A methionine on a helix sits in the middle of this binding site, with glutamines around it and a loop rich in glycine and glutamate nearby. It belongs to a CMP/dCMP-type deaminase domain-containing protein from Alphaproteobacteria, and the binder is a nanobody.

The target: MPEILTGTAKEQAQMWLQAAGNAACHSACLRRKCGSVLLSEGGEIYAEDVNKLPRGAEAHCNPYQLGQGFKSDKACCVHAEQRSILQALQKGQKVEGSTMVFASVDDAGNRLQSGRPYCTICSKMALESGVKYWILEHAEGITRYEALEYNKLSFEYNGD

The starting nanobody: QVQLQESGGGLVQPGGSLRLSCAASGRTDGTIYMSWFRQAPGKEREFVAVAFRRTGRKFYADSVQGRFTVSRDDAKNTVYLQMNSLKPEDTAVYYCAILVGIGEDGTKLYWGQGTQVTVSA

Predicted starting complex, target first:
């Protein structure tokens, strides 16, 4: 069961969500501006990253021309979550036991409420690298998911 | 094992400035971050600003971005909050908090007693 954070855990998560949102402000993506931070078990920031085209790749998607049934695996950008895991591993950080914090922002840089877990690729990378938790900001509250539960939910996602 | 003493609160007119200080004493050698929160009457305590020790990264709540600046003096184990362009909605008790590592993977968050900031029109 996802856990809505309260008390001190909620207060700490606000700081982490602000960090993820600050990263998201640097996205050049016209469709979605996403950012993430990967936290050690001790609360240190191992990595911060944004959704961005793969190194050297051209944009192959036009968000204004995407058809019905668009799936995230056809997006041009590498997801912020994926990039954060890769960044931490490239720096030799211990990803085991870490927490993935995700945020998206509007054009003015304000944090948006996150959708439900949907990206199976991100969830598989998180599990394989040893990420233990996810933190997302929903309308009902800041919510922590165990990584296995996030993975299960991402396969159950039905879209809008 | 860590004690926090806030100071610098007070009454100020809209548009004014205040500088809060928070001195940490005790076992602070494992500090991960020092931060500021605030609690207005009838509201939940909310994040204001944080400064991470190792990376030097700083983050601010949207409501204070561009007006408030957090800084640290490592020699004094002190965190500051410079508050400029103050508004009535900044009226709150401001709390300092410090996250300190305790052993292998444990951490502990310590809170100060708070200092009152009142911005009166």
């Amino acid at each position: 069961m996802p856990e809505i954070l309260t008390g001190t855990a909620k207060e700490q998560a606000q700081m982490w969500l602000q960090a993820a949102g600050n990263a998201a402000c640097h996205s050049a993506c016209l469709r979605r501006k996403c950012g993430s931070v990967l936290l050690s078990e001790g609360g240190e920031i191992y990595a911060e990253d944004v959704n961005k085209l793969p190194r050297g790749a051209e944009a192959h998607c036009n968000p204004y021309q995407l058809g019905q049934g668009f799936k995230s695996d056809k997006a041009c950008c590498v997801h912020a979550e994926q990039r954060s895991i890769l960044q931490a591993l490239q720096k030799g950080q211990k990803v085991e036991g870490s927490t993935m914090v995700f945020a998206s922002v509007d054009d003015a840089g304000n944090r948006l409420q996150s959708g439900r877990p949907y990206c199976t690729i991100c969830s598989k990378m998180a599990l394989e690298s040893g990420v233990k938790y996810w933190i997302l900001e929903h309308a009902e509250g800041i919510t922590r998911y165990e990584a296995l539960e996030y993975n299960k939910l991402s396969f159950e996602y039905n879209g809008d | 094992q860590v004690q926090l003493q806030e100071s610098g609160g007070g009454l100020v007119q809209p548009g004014g400035s205040l500088r809060l200080s928070c001195a940490a004493s005790g076992r602070t050698d494992g500090t991960i971050y020092m931060s500021w929160f605030r609690q207005a009457p009838g509201k939940e305590r909310e994040f204001v600003a944080v400064a991470f020790r190792r990376t030097g990264r700083k983050f601010y709540a949207d409501s204070v971005q561009g007006r408030f600046t957090v800084s640290r003096d490592d020699a004094k184990n002190t965190v500051y909050l410079q508050m400029n362009s103050l508004k009535p909605e900044d009226t709150a008790v401001y709390y300092c908090a410090i996250l300190v590592g305790i052993g292998e993977d444990g951490t502990k968050l310590y809170w100060g007693q708070g200092t009152q900031v009142t911005v009166s029109a």

Every structure here is modelled, and every effect on binding is a computed judgment of the interface, never a measurement. Numbering runs sequentially along each chain, without an antibody scheme. That methionine is the target's Met15, and the nanobody's Tyr33, Phe37, Phe47 and Val50 gather around it. Each candidate mutates the nanobody and is compared with the parent, the best design so far.

Does threonine in place of Gly106 count as a gain in binding? This CDR3 glycine has no steady contact with the target. No, the candidate is predicted to lose binding. It has no reliable pose, and there is no lost contact to explain the result.

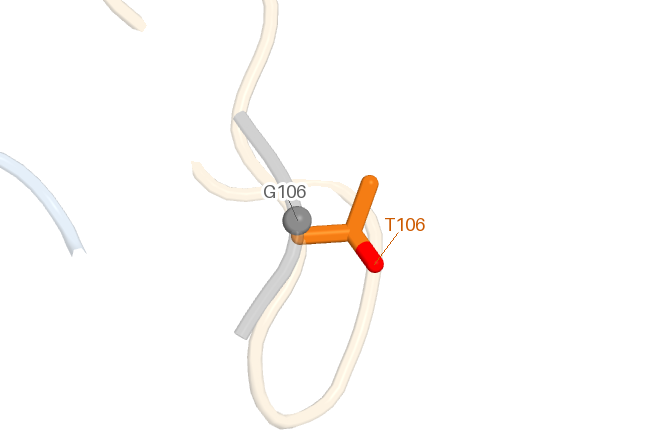
Threonine in place of Gly106, laid onto the parent's pose, with old side chains gray, new ones orange and target residues blue, though none is close enough to draw here. These views use one predicted model apiece and draw its polar contacts as dashes; some don't hold up in repeat predictions, and the text doesn't count them.

Should leucine in place of Phe59, with aspartate in place of Leu109, be avoided? Phe59 in CDR2 rests against the target's Ala19, Asn22 and Ile45, and Leu109 in CDR3 against its Gln12. Yes, predicted binding drops, and the pose becomes uncertain. One mutation shrinks a hydrophobic side chain and the other introduces a charge, but this candidate cannot separate their effects.

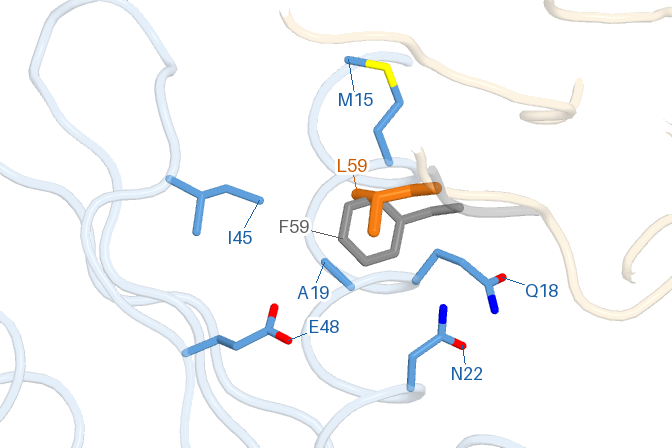
Leucine in place of Phe59, near the target's Ala19, Asn22 and Ile45.

Do leucine in place of Tyr33 and lysine in place of Arg57 make a stronger binder? Tyr33 in CDR1 hydrogen-bonds to the target's Gln12 and lies against Met15, while Arg57 in CDR2 forms a salt bridge with its Glu48. No, the modelled binder is far weaker, with no dependable pose. Leucine cannot make the side-chain hydrogen bond and lysine has a different reach, so either could contribute.

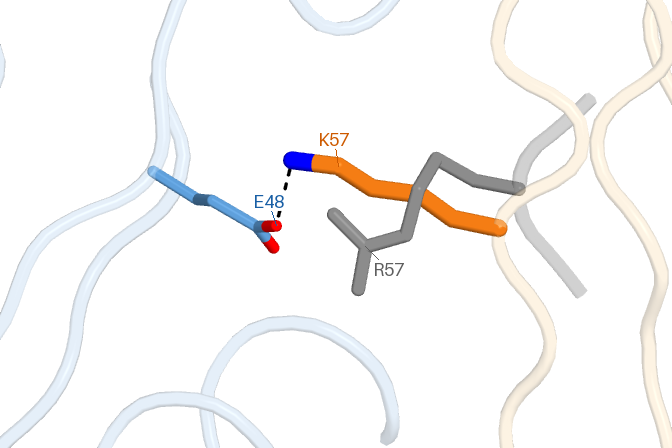
Lysine in place of Arg57, beside the target's Glu48.

Does binding survive proline in place of Tyr33 intact? This time the residue touching the target's Gln12 and Met15 changes alone. No, binding is predicted to weaken sharply, and no clear pose emerges. Proline removes both the aromatic ring and the hydroxyl, and it may distort the backbone too.

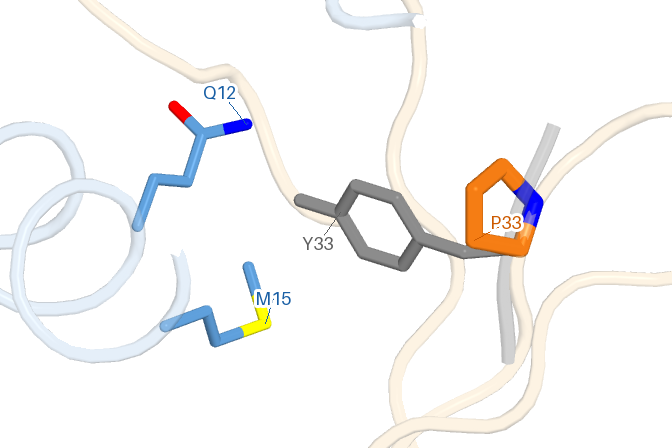
Proline in place of Tyr33, laid onto the parent's pose, with the target's Gln12 and Met15.

Is there a gain from methionine in place of Tyr33 and glutamine in place of Arg57? At stake are the contacts with the target's Gln12 and Met15 and the salt bridge to Glu48. No, the computed loss is large and the pose unresolved. Methionine lacks the hydroxyl and glutamine lacks the charge, so both polar links may suffer.

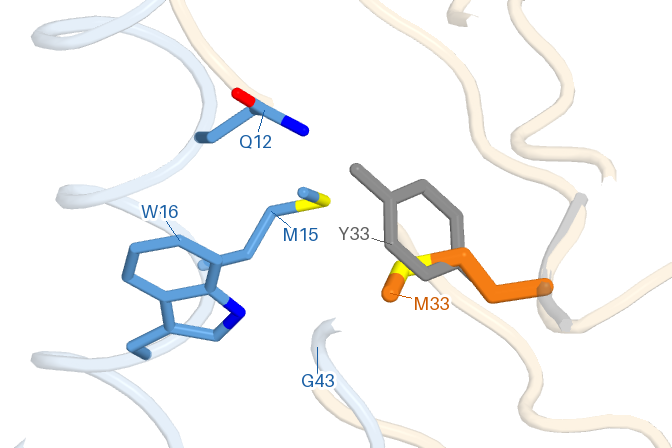
Methionine in place of Tyr33, laid onto the parent's pose, near the target's Gln12, Met15 and Trp16.

Is tyrosine in place of Phe52 one to avoid? This CDR2 ring sits against the target's Ile45. Yes, binding is expected to drop, and the model cannot place the nanobody with confidence. Tyrosine adds only a hydroxyl, which suggests that a polar group fits poorly against this hydrophobic patch.

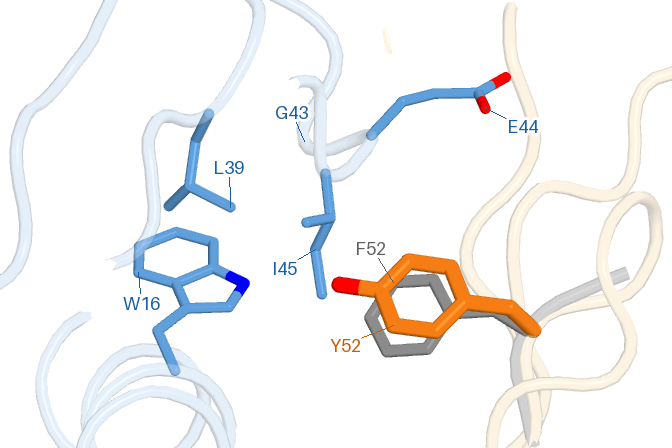
Tyrosine in place of Phe52, laid onto the parent's pose, near the target's Trp16, Leu39 and Ile45.

Is the nanobody a stronger binder with tryptophan in place of Tyr33? The tyrosine spans the target's Gln12 and Met15. No, it is predicted to be weaker, though it falls less far than with proline. The pose is again uncertain. Tryptophan is aromatic and can donate a hydrogen bond, but its bulk and differently placed donor probably match the site less well.

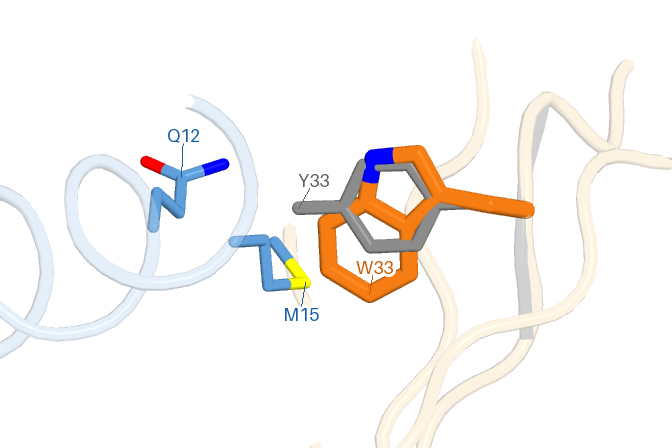
Tryptophan in place of Tyr33, laid onto the parent's pose, with the target's Gln12 and Met15.

Does binding hold up with asparagine in place of Ser35 and lysine in place of Arg54? Ser35 just grazes the target's Met15, and Arg54 in CDR2 makes a salt bridge to the target's Glu44. No, modelled binding weakens greatly, leaving no trustworthy pose. Asparagine might crowd the area around Met15, but the pair does not reveal which mutation matters.

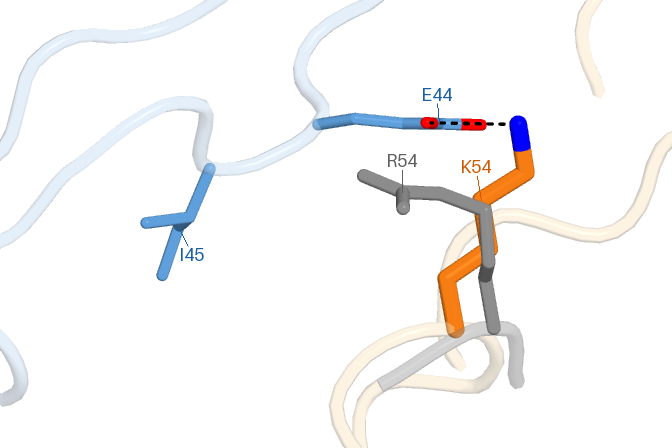
Lysine in place of Arg54, with the target's Glu44 and Ile45.

Should leucine in place of Phe59, on its own, be considered a gain? The phenylalanine covers the target's Ala19, Asn22 and Ile45. Yes, it is predicted to gain binding, and this candidate becomes the parent. Leucine keeps only the Ala19 contact, so the benefit may come from an easier fit against the helix. The result also points to aspartate at 109 as the liability in the earlier pair.

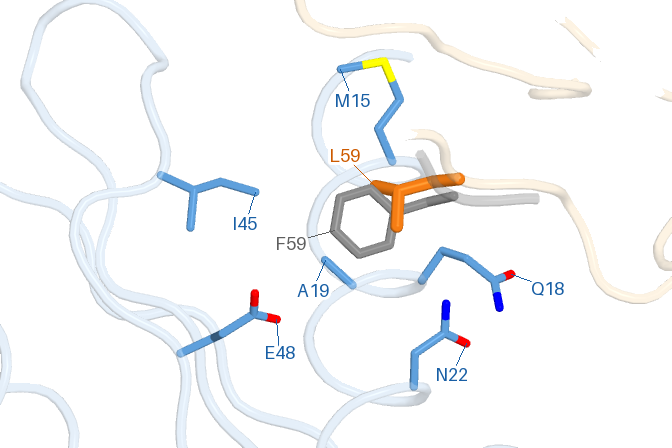
Leucine in place of Phe59, near the target's Gln18, Ala19 and Asn22.

Should tyrosine in place of Arg54 be avoided? The arginine pairs with the target's Glu44. Yes, computed binding drops, with no settled pose. A neutral ring cannot form a salt bridge, so losing the positive charge is the likely cost.

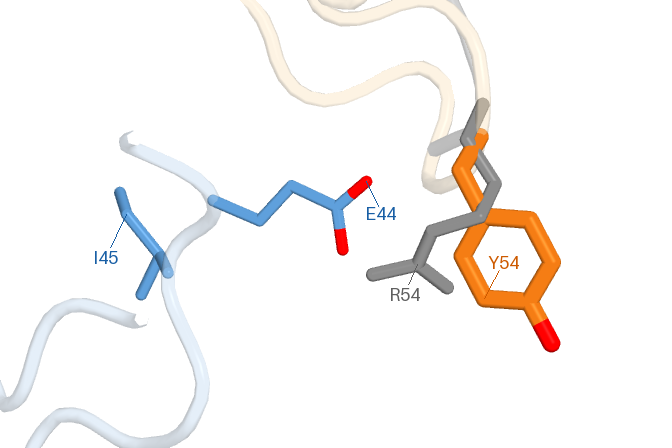
Tyrosine in place of Arg54, with the target's Glu44 and Ile45.

Do valine in place of Leu99 and arginine in place of Thr107 give a stronger binder? In CDR3, Leu99 brushes the target's Gln12 and Gly42, and Thr107 sits against Gly42. No, the prediction is a much weaker binder whose placement is unclear. Valine shortens one side chain while arginine greatly lengthens the other, and either could upset the fit.

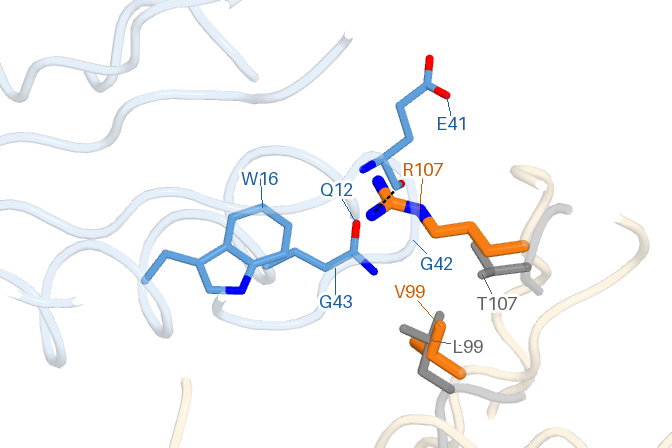
Valine in place of Leu99 and arginine in place of Thr107, near the target's Gln12, Glu41 and Gly42.

Does binding come through proline in place of Ile32 and serine in place of Thr107 intact? Ile32 in CDR1 leans on the target's Glu44, and Thr107 on its Gly42. No, it is expected to weaken severely, and the pose is unreliable. Proline could reshape CDR1, although its effect is not isolated here.

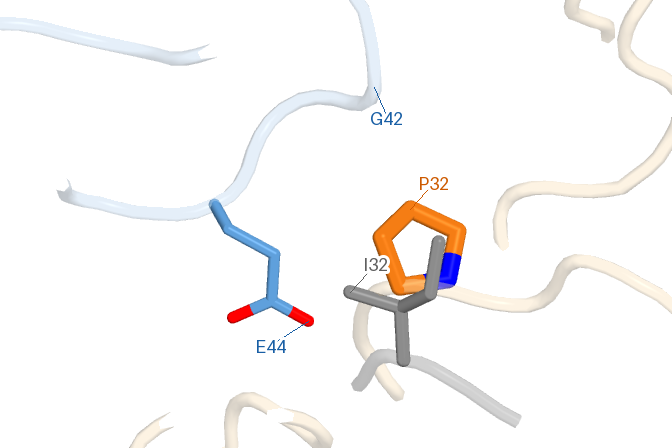
Proline in place of Ile32, with the target's Gly42 and Glu44.

Is arginine in place of Thr107 a gain by itself? The threonine nestles against the target's Gly42. No, the predicted loss is large even without the valine, and no firm pose appears. Acidic residues lie nearby, but a glycine lets its neighbors come right up to the backbone, which probably leaves too little room for arginine.

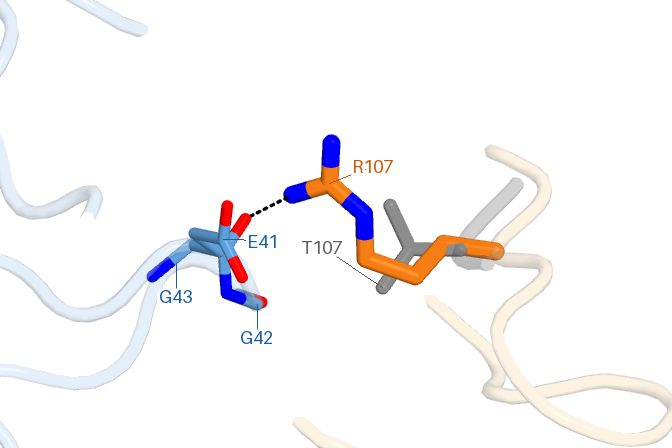
Arginine in place of Thr107, with the target's Glu41, Gly42 and Gly43.

Should lysine in place of Arg54, with serine in place of Thr107, be avoided? The old residues contact the target's Glu44 and Gly42, respectively. No, the pair boosts predicted binding and becomes the new parent. Lysine keeps the salt bridge, serine stays against Gly42 and adds a hydrogen bond to its backbone, and the nanobody's Asp105 now touches the target's Glu41. A smaller side chain may let CDR3 settle closer, though neither mutation can take sole credit. Their success together casts suspicion on their earlier partners, asparagine at 35 and proline at 32.

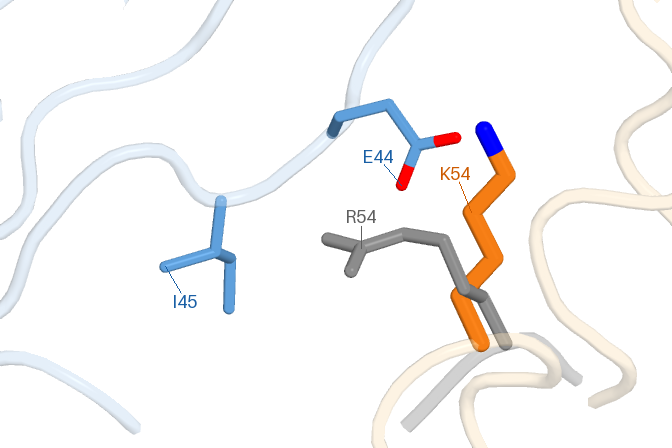
Lysine in place of Arg54, with the target's Glu44 and Ile45.

Does histidine in place of Phe52 make a stronger binder? In this parent the phenylalanine touches the target's Trp16 as well as Ile45. No, the modelled binder is far weaker and has no convincing pose. Like tyrosine, histidine brings polarity to a spot that seems to prefer a purely hydrophobic ring.

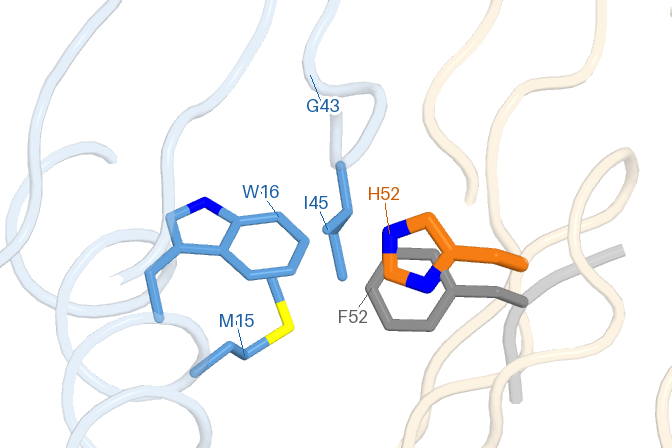
Histidine in place of Phe52, near the target's Met15, Trp16 and Ile45.

Does binding survive threonine in place of Gly106 in the current parent? The glycine still has no lasting contact with the target. Yes, and it is predicted to improve, so the mutation is carried forward. Threonine makes no steady contact either, so contacts do not explain the gain. The same mutation hurt the starting design, and its effect may depend on the loop's shape now that serine sits next door.

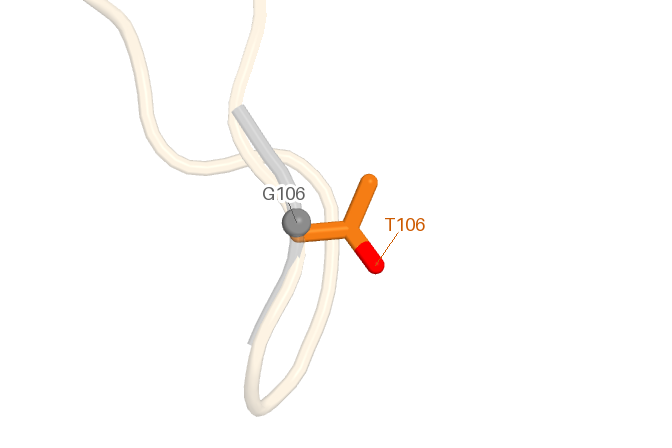
Threonine in place of Gly106, with no target residue close enough to draw.

Do phenylalanine in place of Tyr33 and isoleucine in place of Leu99 amount to a gain? Tyr33 still holds the target's Gln12 and Met15, and Leu99 now rests on its Gly43. No, computed binding falls steeply and the pose is in doubt. Losing the hydroxyl that bonds to Gln12 is a plausible cause, but isoleucine's different branching could also matter.

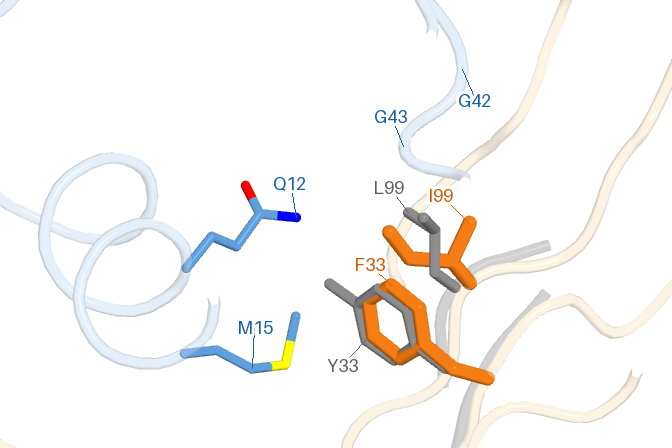
Phenylalanine in place of Tyr33 and isoleucine in place of Leu99, laid onto the parent's pose, with the target's Gln12, Met15, Gly42 and Gly43.

Should proline in place of Asp105 be avoided? This CDR3 aspartate forms a salt bridge with the target's Lys94, but also presses against the like-charged Glu41. Not necessarily, since the predicted effect is neutral, and the parent stays. Proline keeps the Glu41 contact while removing both the attraction and the repulsion, which may roughly cancel.

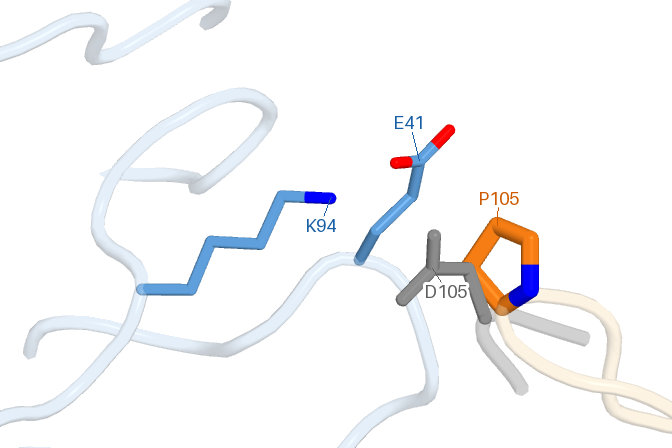
Proline in place of Asp105, with the target's Glu41 and Lys94.

The best design therefore carries Lys54, Leu59, Thr106 and Ser107. It is predicted to bind far better than the starting nanobody, with a confidently modelled interface.

Its sequence: QVQLQESGGGLVQPGGSLRLSCAASGRTDGTIYMSWFRQAPGKEREFVAVAFRKTGRKLYADSVQGRFTVSRDDAKNTVYLQMNSLKPEDTAVYYCAILVGIGEDTSKLYWGQGTQVTVSA

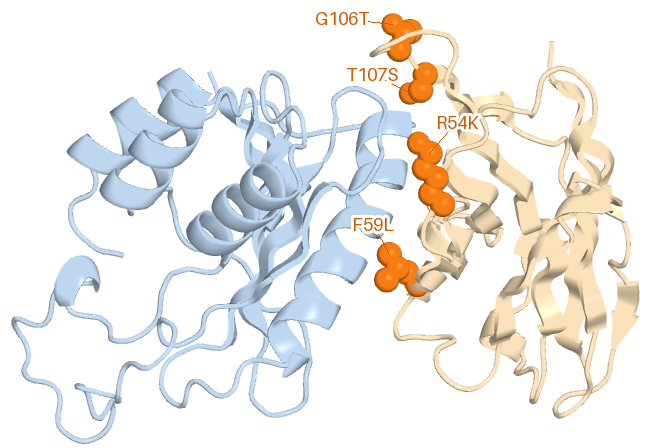
The final complex, with the target pale blue, the nanobody pale orange and the mutated side chains as orange spheres.

What the predictions favor on this target is close hydrophobic packing bordered by well-placed polar groups. Around the target's Met15, the nanobody supplies Tyr33, Phe47 and Val50, and every candidate that replaces Tyr33, with its hydrogen bond to Gln12, fares worse. The nanobody's framework extends the interface with hydrogen bonds to Gln14 and Gln18, salt bridges to Lys10 and Glu11, and aromatic rings against Glu11, though these contacts go untested.

Elsewhere on the nanobody, the predictions favor phenylalanine at 52 against the target's Ile45, leucine at 59 against Ala19, and positive charges at 54 and 57 facing its Glu44 and Glu48, although 57 never changes alone. Position 107 appears to need a small side chain that can hydrogen-bond to the backbone of Gly42. Threonine at 106 helps only in the later parent, and 105 tolerates proline. The mutations to avoid are polar rings at 52, tyrosine at 54 and arginine at 107, and probably also aspartate at 109, proline at 32 and asparagine at 35.